# Fitting a nanobody to a receiver domain

A protein surface that mixes oily and charged groups poses a problem: a binder must cover the former without stranding the latter away from water. Here the surface belongs to a response regulator receiver domain-containing protein from Balneolaceae. Its helices present aromatic, acidic and basic side chains beside a β-strand.

Target: MERINKLKKAIHKTLLDKSSESMTVSEDNPIKVLVVDDDELTRKLIVRLLERNTKAQVTSLSNGIEGLEYIKSHYPDLVILDLMLPGMTGFEILQKMREEELLEKHTKVILVTAKSRPEDVERGFELSADEFISKPFQPQEFIVRIKKVLNKTD

Starting nanobody: EVQLVESGGGLVQAGGSLRLSCAASGRTELIILTGWFRQAPGKERTFVARINWETGKTYYADSVKGRFTISRDNAKNTVYLQMNSLKPEDTAIYYCAAIDEGVFGFYIQYWGQGTQVTVSS

The predicted pose of the binder on its target:
């Protein structure tokens, strides 16, 4: 247990160092980001972090059905998706995106959840999300992960 | 950091078999799941199989059930995909993936470089 905790602390420090380094590499071409999260505080935090640290054009929604309809109509470059949404869950949205081939080839998906049970991680793994983030998250780690996903083009 | 290296891909006739290997190295102590995905040309990457690192429990996509078997060797930090009764539609780049427990509630997903499997008719 102590060995694993030491390893987790080292990973955290490495992520913080990378966040500071990567903040100088912002691009000028606006990326379209959709945030779907029914928790107002988390949704506003994510939007604020994106607007402060990227040049992304950010749209936010609080409902899964509206989220899926937006994806079908606007083809965002990145979707940040809460798993526990009213209407249609984040898993159901991601599954429909895969089954119906509604996304452009380059669209990236980050799952964000307050639920970290093994089944949720297993389901997110199977659905081929680009990243899986549990709430609560550290803002600097979140930004590092977002930039990492966006830098994995093609 | 975790590094994943796939091997064992190649050309095989329909009905044949291949065994893929995925060696994990680096900080593997926090890995909780490993598995295989595949990507046909012009298609999205799709799930094939996963194995729980601790329990050994497996799960398969419907398209490969009964033909593919995932397994692991804990001592070697290696995951295998035994592919039997191969079909032309199994042609793809096969990717190994792993997810670790992460720090402060986020999970880190790692991908290998991929290995080509081509099934000729």
């Amino acid at each position: 247990m102590e060995r694993i905790n030491k390893l987790k602390k080292a990973i955290h420090k490495t992520l913080l160092d990378k966040s500071s380094e990567s903040m100088t590499v912002s691009e000028d071409n606006p990326i379209k980001v959709l945030v779907v999260d029914d928790d107002e505080l988390t949704r506003k935090l994510i939007v604020r972090l994106l607007e402060r640290n990227t040049k992304a054009q950010v749209t936010s929604l609080s409902n899964g059905i509206e989220g899926l309809e937006y994806i079908k109509s606007h083809y965002p470059d990145l979707v940040i998706l809460d798993l526990m949404l009213p209407g249609m869950t984040g898993f159901e949205i991601l599954q429909k995106m895969r089954e119906e081939e509604l996304l452009e080839k380059h669209t990236k998906v980050i799952l964000v959840t307050a639920k970290s049970r093994p089944e949720d991680v297993e389901r997110g793994f199977e659905l081929s999300a680009d990243e899986f983030i549990s709430k609560p998250f550290q803002p600097q780690e979140f930004i590092v992960r977002i930039k990492k996903v966006l830098n994995k083009t093609d | 950091e975790v590094q994943l290296v796939e091997s064992g891909g190649g050309l095989v006739q329909a009905g044949g078999s291949l065994r893929l290997s995925c060696a994990a190295s680096g900080r593997t102590e926090l890995i909780i799941l490993t598995g295989w995905f595949r990507q046909a040309p012009g298609k999205e990457r799709t799930f094939v199989a996963r194995i729980n690192w601790e329990t050994g429990k497996t799960y398969y996509a419907d398209s490969v059930k009964g033909r593919f078997t995932i397994s692991r060797d804990n001592a070697k930090n290696t995951v295998y995909l035994q592919m039997n009764s191969l079909k032309p539609e199994d042609t793809a780049i096969y990717y190994c993936a792993a997810i670790d427990e992460g720090v402060f509630g986020f999970y880190i997903q790692y991908w290998g470089q991929g290995t080509q499997v081509t099934v000729s008719s």

Numbering runs sequentially along each chain, without antibody conventions. All structures and changes in binding are computed, and none is confirmed by measurement. Each round modifies the running best, initially the starting nanobody.

## CDR1 and the CDR3 loop

Round 1 combines Leu30Thr, Leu33Ile, Gly35Pro and Tyr107Ser. In CDR1, Leu30 touches target Leu7 and Lys8, Leu33 touches Val121, Glu122 and Phe125, and Gly35 grazes Phe125. In CDR3, Tyr107 contacts target Val121 and Phe132, pairing backbones with the latter. Modelled with the target, the variant seems a far weaker binder and has no reliable placement. Lost aromatic packing or strain from proline could contribute, but the replacements cannot be judged separately.

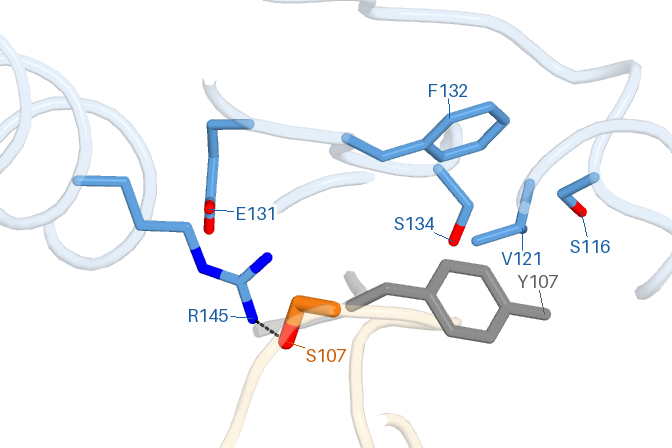
Tyr107Ser near target Val121, Phe132 and Ser134, with the old side chain gray, the new one orange and target residues blue. Only one of the repeated predictions is pictured each time, with dashes for its possible hydrogen bonds; the description keeps to bonds found in a majority of the models.

Round 2 makes Gly102Val in CDR3, where glycine brushes target Lys8. This binder is predicted to outperform the running best and is carried forward. Valine makes no lasting contact, but the pose shifts: binder Phe37 reaches target Glu126, Ile108 reaches Glu131, and Gln109 hydrogen-bonds to the Phe125 backbone. Valine may act indirectly by restricting the loop.

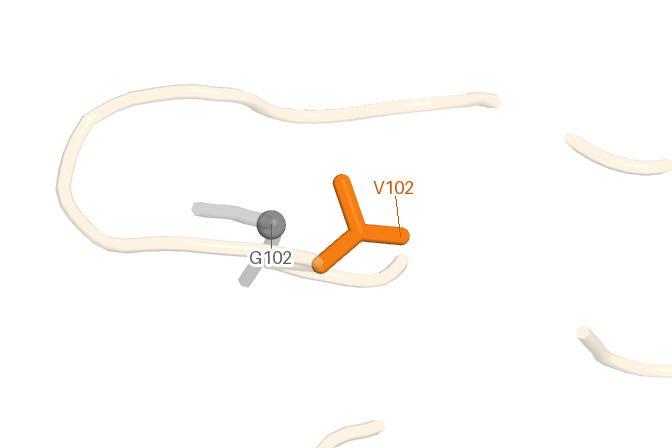
Gly102Val, with the old binder laid onto the new pose and no target residue close enough to draw.

Round 3 tries Ile99Leu, at a CDR3 residue resting on target Val121 and Phe125. The interface is likely as good as before, and isoleucine stays. Leucine keeps Phe125 and trades Val121 for Phe132, while binder Tyr107 also loses Val121. Either isomer apparently suits this hydrophobic patch.

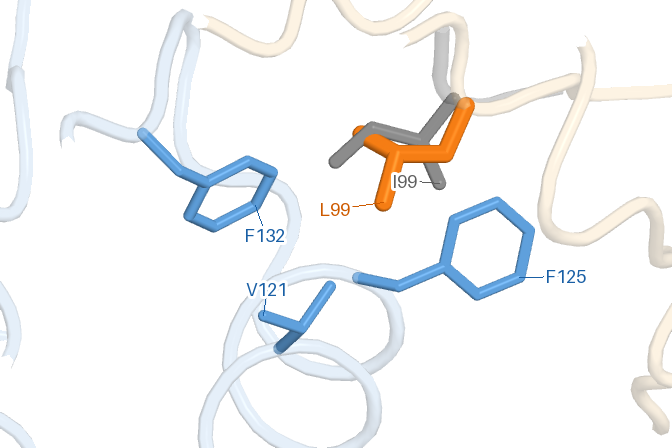
Ile99Leu beside target Val121, Phe125 and Phe132, with the old binder laid onto the new pose.

Round 4 introduces Ile108Ser in CDR3, where isoleucine lies against target Glu131 and Arg145. The binder likely ranks far above the running best and takes its place. Serine hydrogen-bonds to both residues, plausibly giving their charged groups a polar partner that hydrocarbon cannot supply.

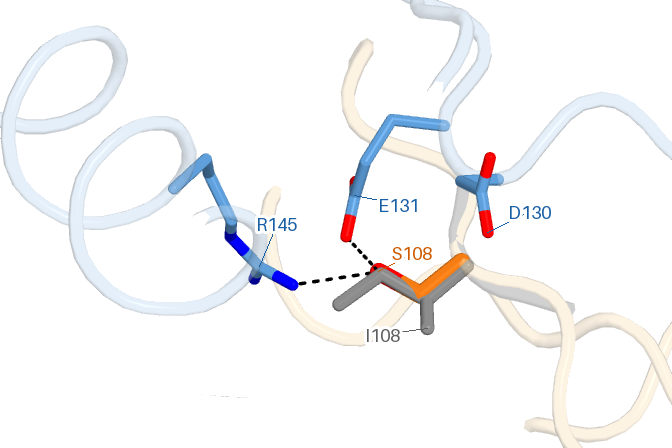
Ile108Ser among target Asp130, Glu131 and Arg145.

Round 5 makes Thr34Ser at a CDR1 position that skims target Phe125. The forecast, in short, is no change, so threonine remains. Serine's contact is equally faint, suggesting that the missing methyl group contributes little.

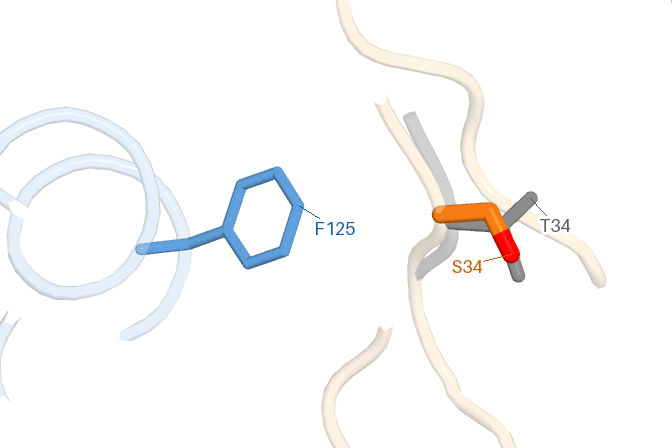
Thr34Ser near target Phe125.

## The helix bearing target Phe125

Round 6 tests Leu33Tyr, whose leucine sits on target Glu122 and Phe125. In the model, the variant appears to bind more weakly and is set aside. Tyrosine hydrogen-bonds to Glu122 but leaves Phe125. The pose moves, with binder Phe37 and Arg50 also losing Phe125, and Tyr59 losing Glu126. The new bond and added contacts near the target's N-terminus apparently cannot repay this lost packing.

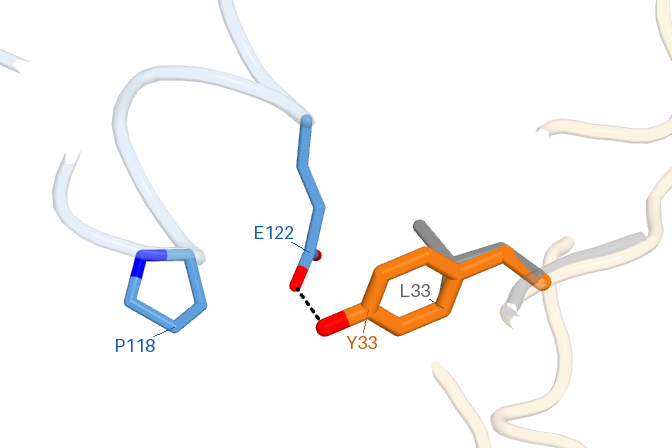
Arrangement of Leu33Tyr beside target Pro118 and Glu122, with the old binder laid onto the new pose.

Round 7 makes Arg50Asn in CDR2. Arginine lies against target Phe125 and forms salt bridges with Glu122 and Glu126. The resulting binder is expected to fall far short of the running best, which stands. Asparagine manages only a hydrogen bond to Glu122, and in the shifted pose binder Leu33, Phe37 and Ala97 lose Phe125. A short, neutral amide probably lacks the reach and charge to serve both glutamates.

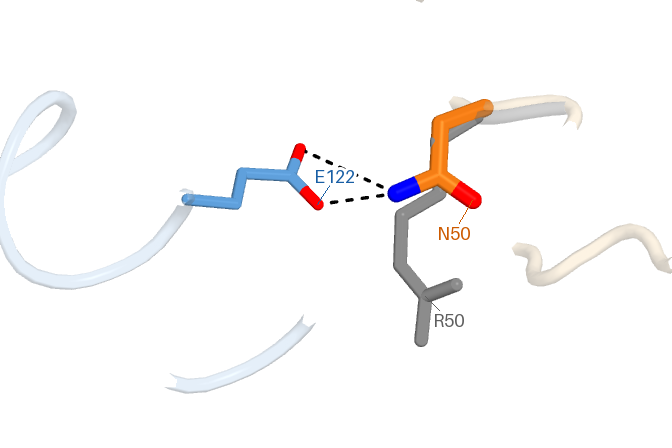
Arg50Asn beside target Glu122, with the old binder laid onto the new pose.

Round 8 replaces the same bridging arginine through Arg50Ser. The predicted interface is far poorer, and arginine is kept. Serine only grazes target Phe125, and binder Gln109 loses its hydrogen bonds to the target backbone. Polarity alone seems insufficient here.

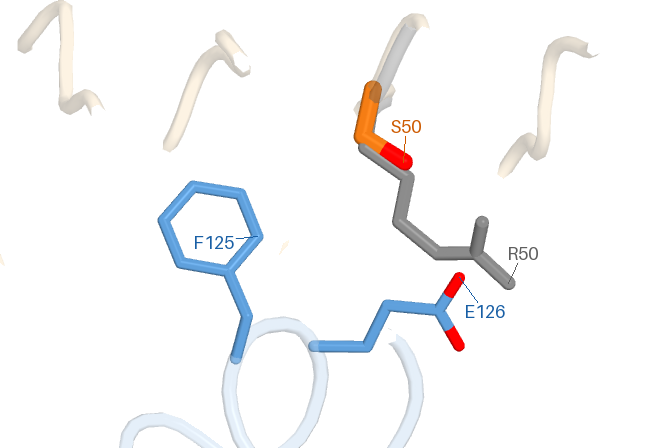
Arg50Ser near target Phe125 and Glu126, with the old binder laid onto the new pose.

## CDR3 along the target's strand

Round 9 makes Tyr107Phe, where tyrosine covers target Val121 and Phe132 and pairs with the Phe132 backbone. The variant likely ranks alongside the running best, which is unchanged. Phenylalanine preserves all these contacts, so the hydroxyl appears dispensable.

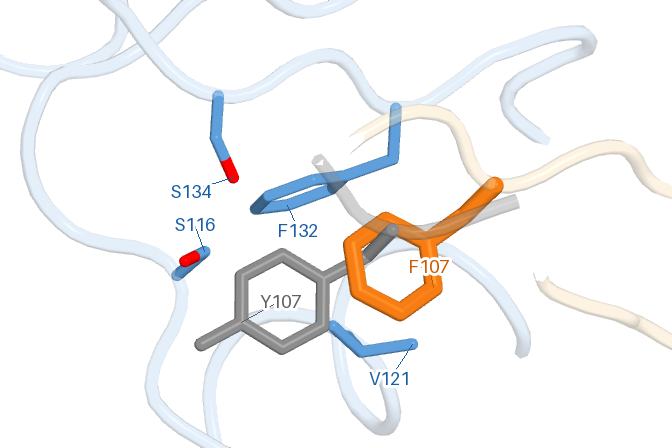
Tyr107Phe among target Ser116, Val121, Phe132 and Ser134.

Round 10 introduces Phe106Glu. The ring nestles among target Ile133, Phe137, Glu141, Phe142 and Arg145. The prediction is much worse binding, and the replacement is dropped. Glutamate touches only Ser134, the pose shifts, and binder Gly105 loses its backbone bond to Ser134. Despite nearby Arg145, this pocket seems to prefer a nonpolar occupant to a carboxylate.

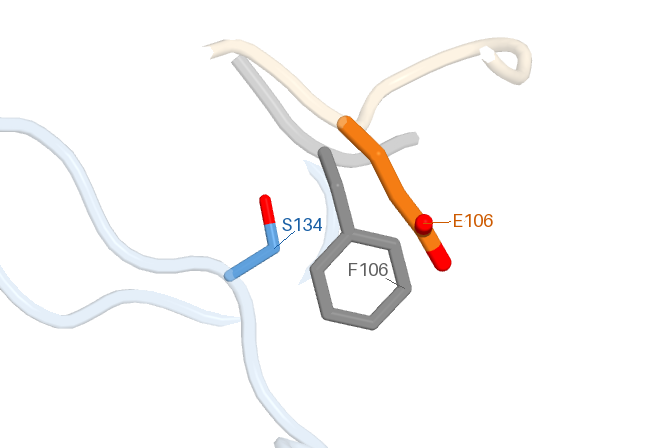
Phe106Glu beside target Ser134, with the old binder laid onto the new pose.

Round 11 combines Gly105Thr, Phe106Trp, Tyr107Val and Gln109Phe. Gly105 pairs with target Ser134, Phe106 fills its pocket, Tyr107 covers Val121 and Phe132, and Gln109 touches Phe125 and bonds to the Phe125 and Asp130 backbones. The modelled variant looks a far weaker binder and is not kept. Backbone pairing survives at 105 and 107, but tryptophan loses Phe137 and Glu141, valine loses Val121, and phenylalanine packs broadly without glutamine's hydrogen bonds. Any of these changes might contribute.

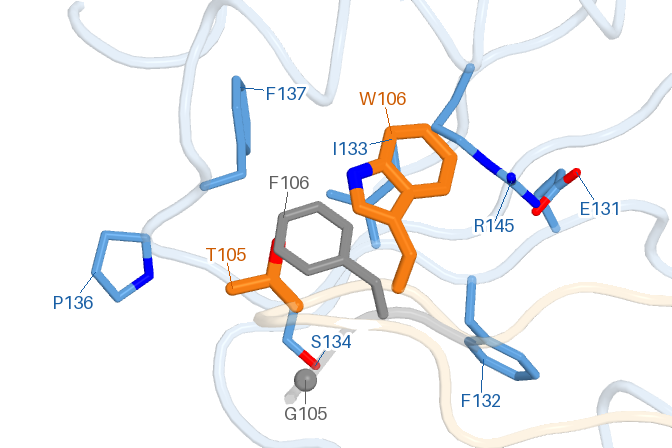
Phe106Trp and Gly105Thr near target Ile133, Ser134, Phe137 and Arg145, with the old binder laid onto the new pose.

Round 12 joins Tyr59Ser, Ile99Leu, Gly105Asn and Gln109Asp. Tyr59, in CDR2, rests on target Glu126 and Ile99 on Phe125, while Gly105 and Gln109 bond to the target backbone. This binder is predicted to perform far below the running best, which stands, and its position on the target is uncertain. Ile99Leu was neutral alone, so suspicion falls on the others or their combination. Aspartate near target Asp130 could be repelled, but no variant isolates that effect.

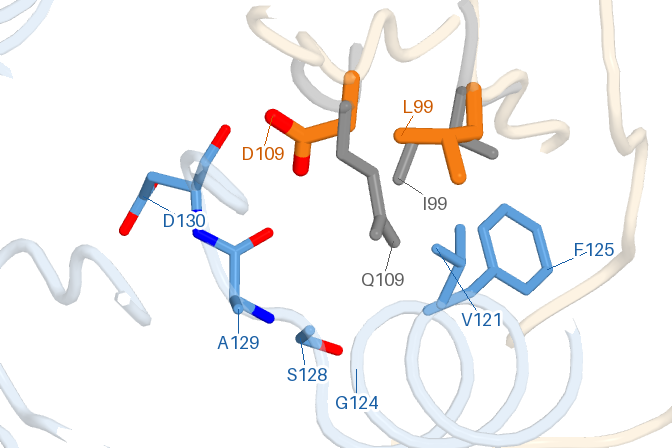
Gln109Asp and Ile99Leu near target Val121, Phe125 and Asp130, with the variant laid onto the earlier design's pose.

## The loop margins and the helix face

Round 13 makes Phe104Pro at a CDR3 position with no persistent target contact. The interface is likely better, and proline is carried forward. It makes no persistent contact either, so contacts do not explain the gain. Proline may stiffen the loop just before it meets the strand.

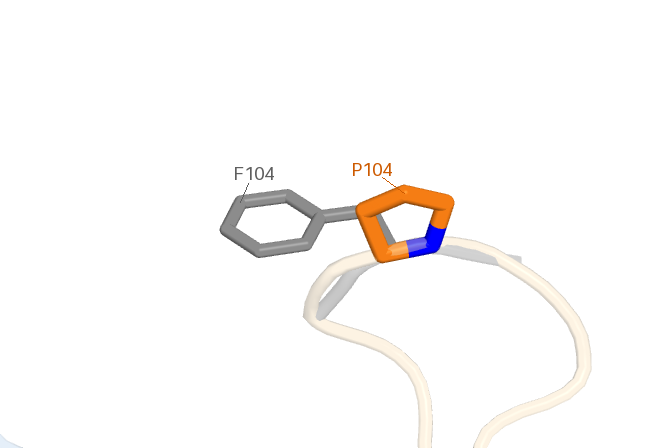
Phe104Pro, with no target residue close enough to draw.

Round 14 combines Leu30Ser, Ile32Val, Val103Ala and Gln109Leu. Leu30 and Ile32 have no stable target contacts, Val103 touches target Glu141, and Gln109 engages Phe125 and Asp130. The variant likely ranks above the running best, and all four replacements are adopted. Ser30 and Val32 stay clear of the target, and Ala103 keeps Glu141. Leu109 lies against target Phe125, Ser128 and Asp130, with backbone bonds to Asp130 and Lys152. Binder Leu33 gains Val121 and Phe47 gains Phe125. Closer hydrophobic packing may help, though the credit belongs to the set.

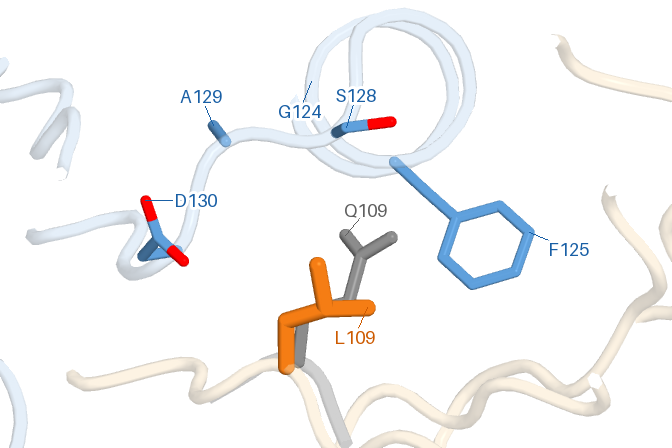
Gln109Leu beside target Phe125, Ser128 and Asp130.

Round 15 tests Phe106Ile in the pocket lined by target Ile133, Phe137, Glu141, Phe142 and Arg145. Binding is likely unchanged, and phenylalanine stays. Isoleucine loses both aromatic neighbours but retains the others and adds Glu131. Nonpolar character seems to matter more here than a ring.

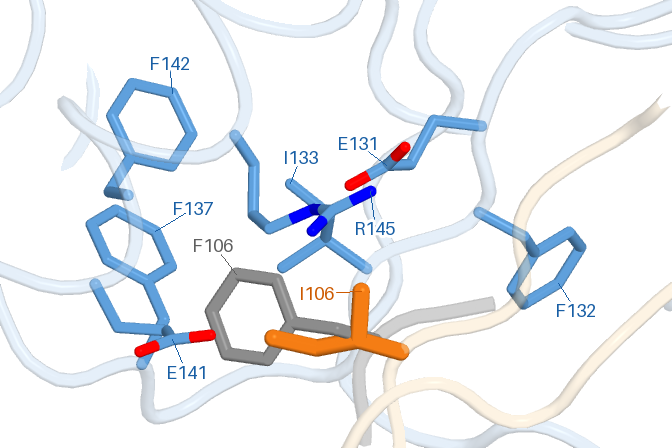
Phe106Ile among target Glu131, Ile133, Phe137, Glu141, Phe142 and Arg145.

Round 16 makes Arg50Ile, removing the residue that spans target Glu122, Phe125 and Glu126. The variant is modelled as a far weaker binder, with no dependable pose, and is discarded. Like asparagine and serine, isoleucine is shorter and uncharged, which points again to arginine's reach and salt bridges.

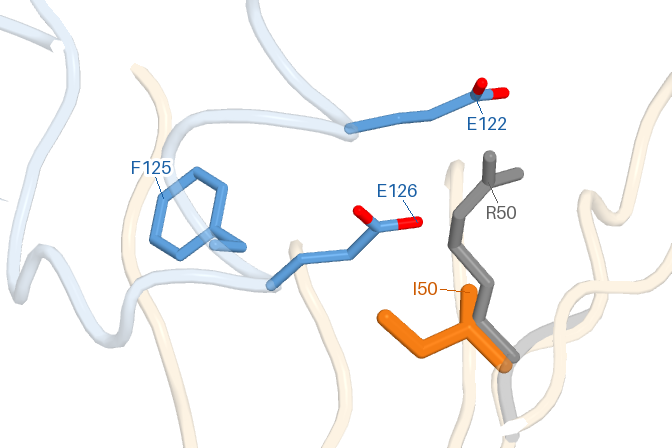
Arg50Ile beside target Glu122, Phe125 and Glu126.

## What the target asks of a binder

The best design overall comes from round 14 and carries Leu30Ser, Ile32Val, Gly102Val, Val103Ala, Phe104Pro, Ile108Ser and Gln109Leu. It is predicted to bind far better than the starting nanobody, with a confidently modelled interface.

Final nanobody: EVQLVESGGGLVQAGGSLRLSCAASGRTESIVLTGWFRQAPGKERTFVARINWETGKTYYADSVKGRFTISRDNAKNTVYLQMNSLKPEDTAIYYCAAIDEVAPGFYSLYWGQGTQVTVSS

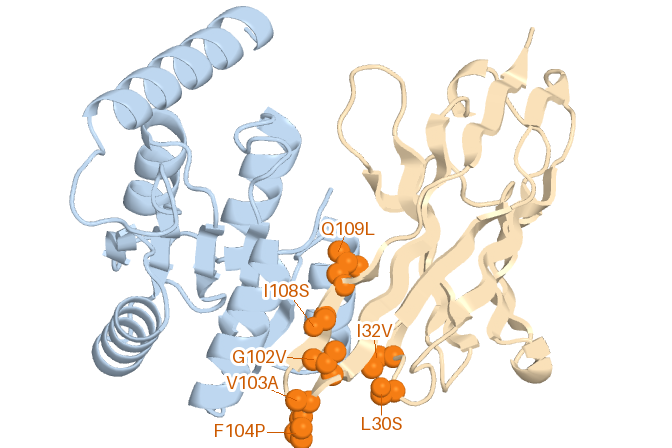
The final complex, with the target pale blue, the binder pale orange and side chains that differ from the start as orange spheres.

On the helix, the predictions favor surrounding target Phe125 with binder Leu33, Phe37, Phe47, Ala97, Ile99 and Leu109, while Arg50 bridges target Glu122 and Glu126. Along the strand, they favor backbone pairing through binder Gly105, Tyr107 and Leu109. Position 106 suits phenylalanine or isoleucine, 107 takes tyrosine or phenylalanine, and 108 prefers a small hydrogen-bonding side chain facing target Glu131. Valine at 102 and proline at 104 may help by shaping the loop.

The predictions argue against shorter, neutral residues at binder position 50, tyrosine at 33, glutamate at 106 and a return to hydrophobic isoleucine at 108.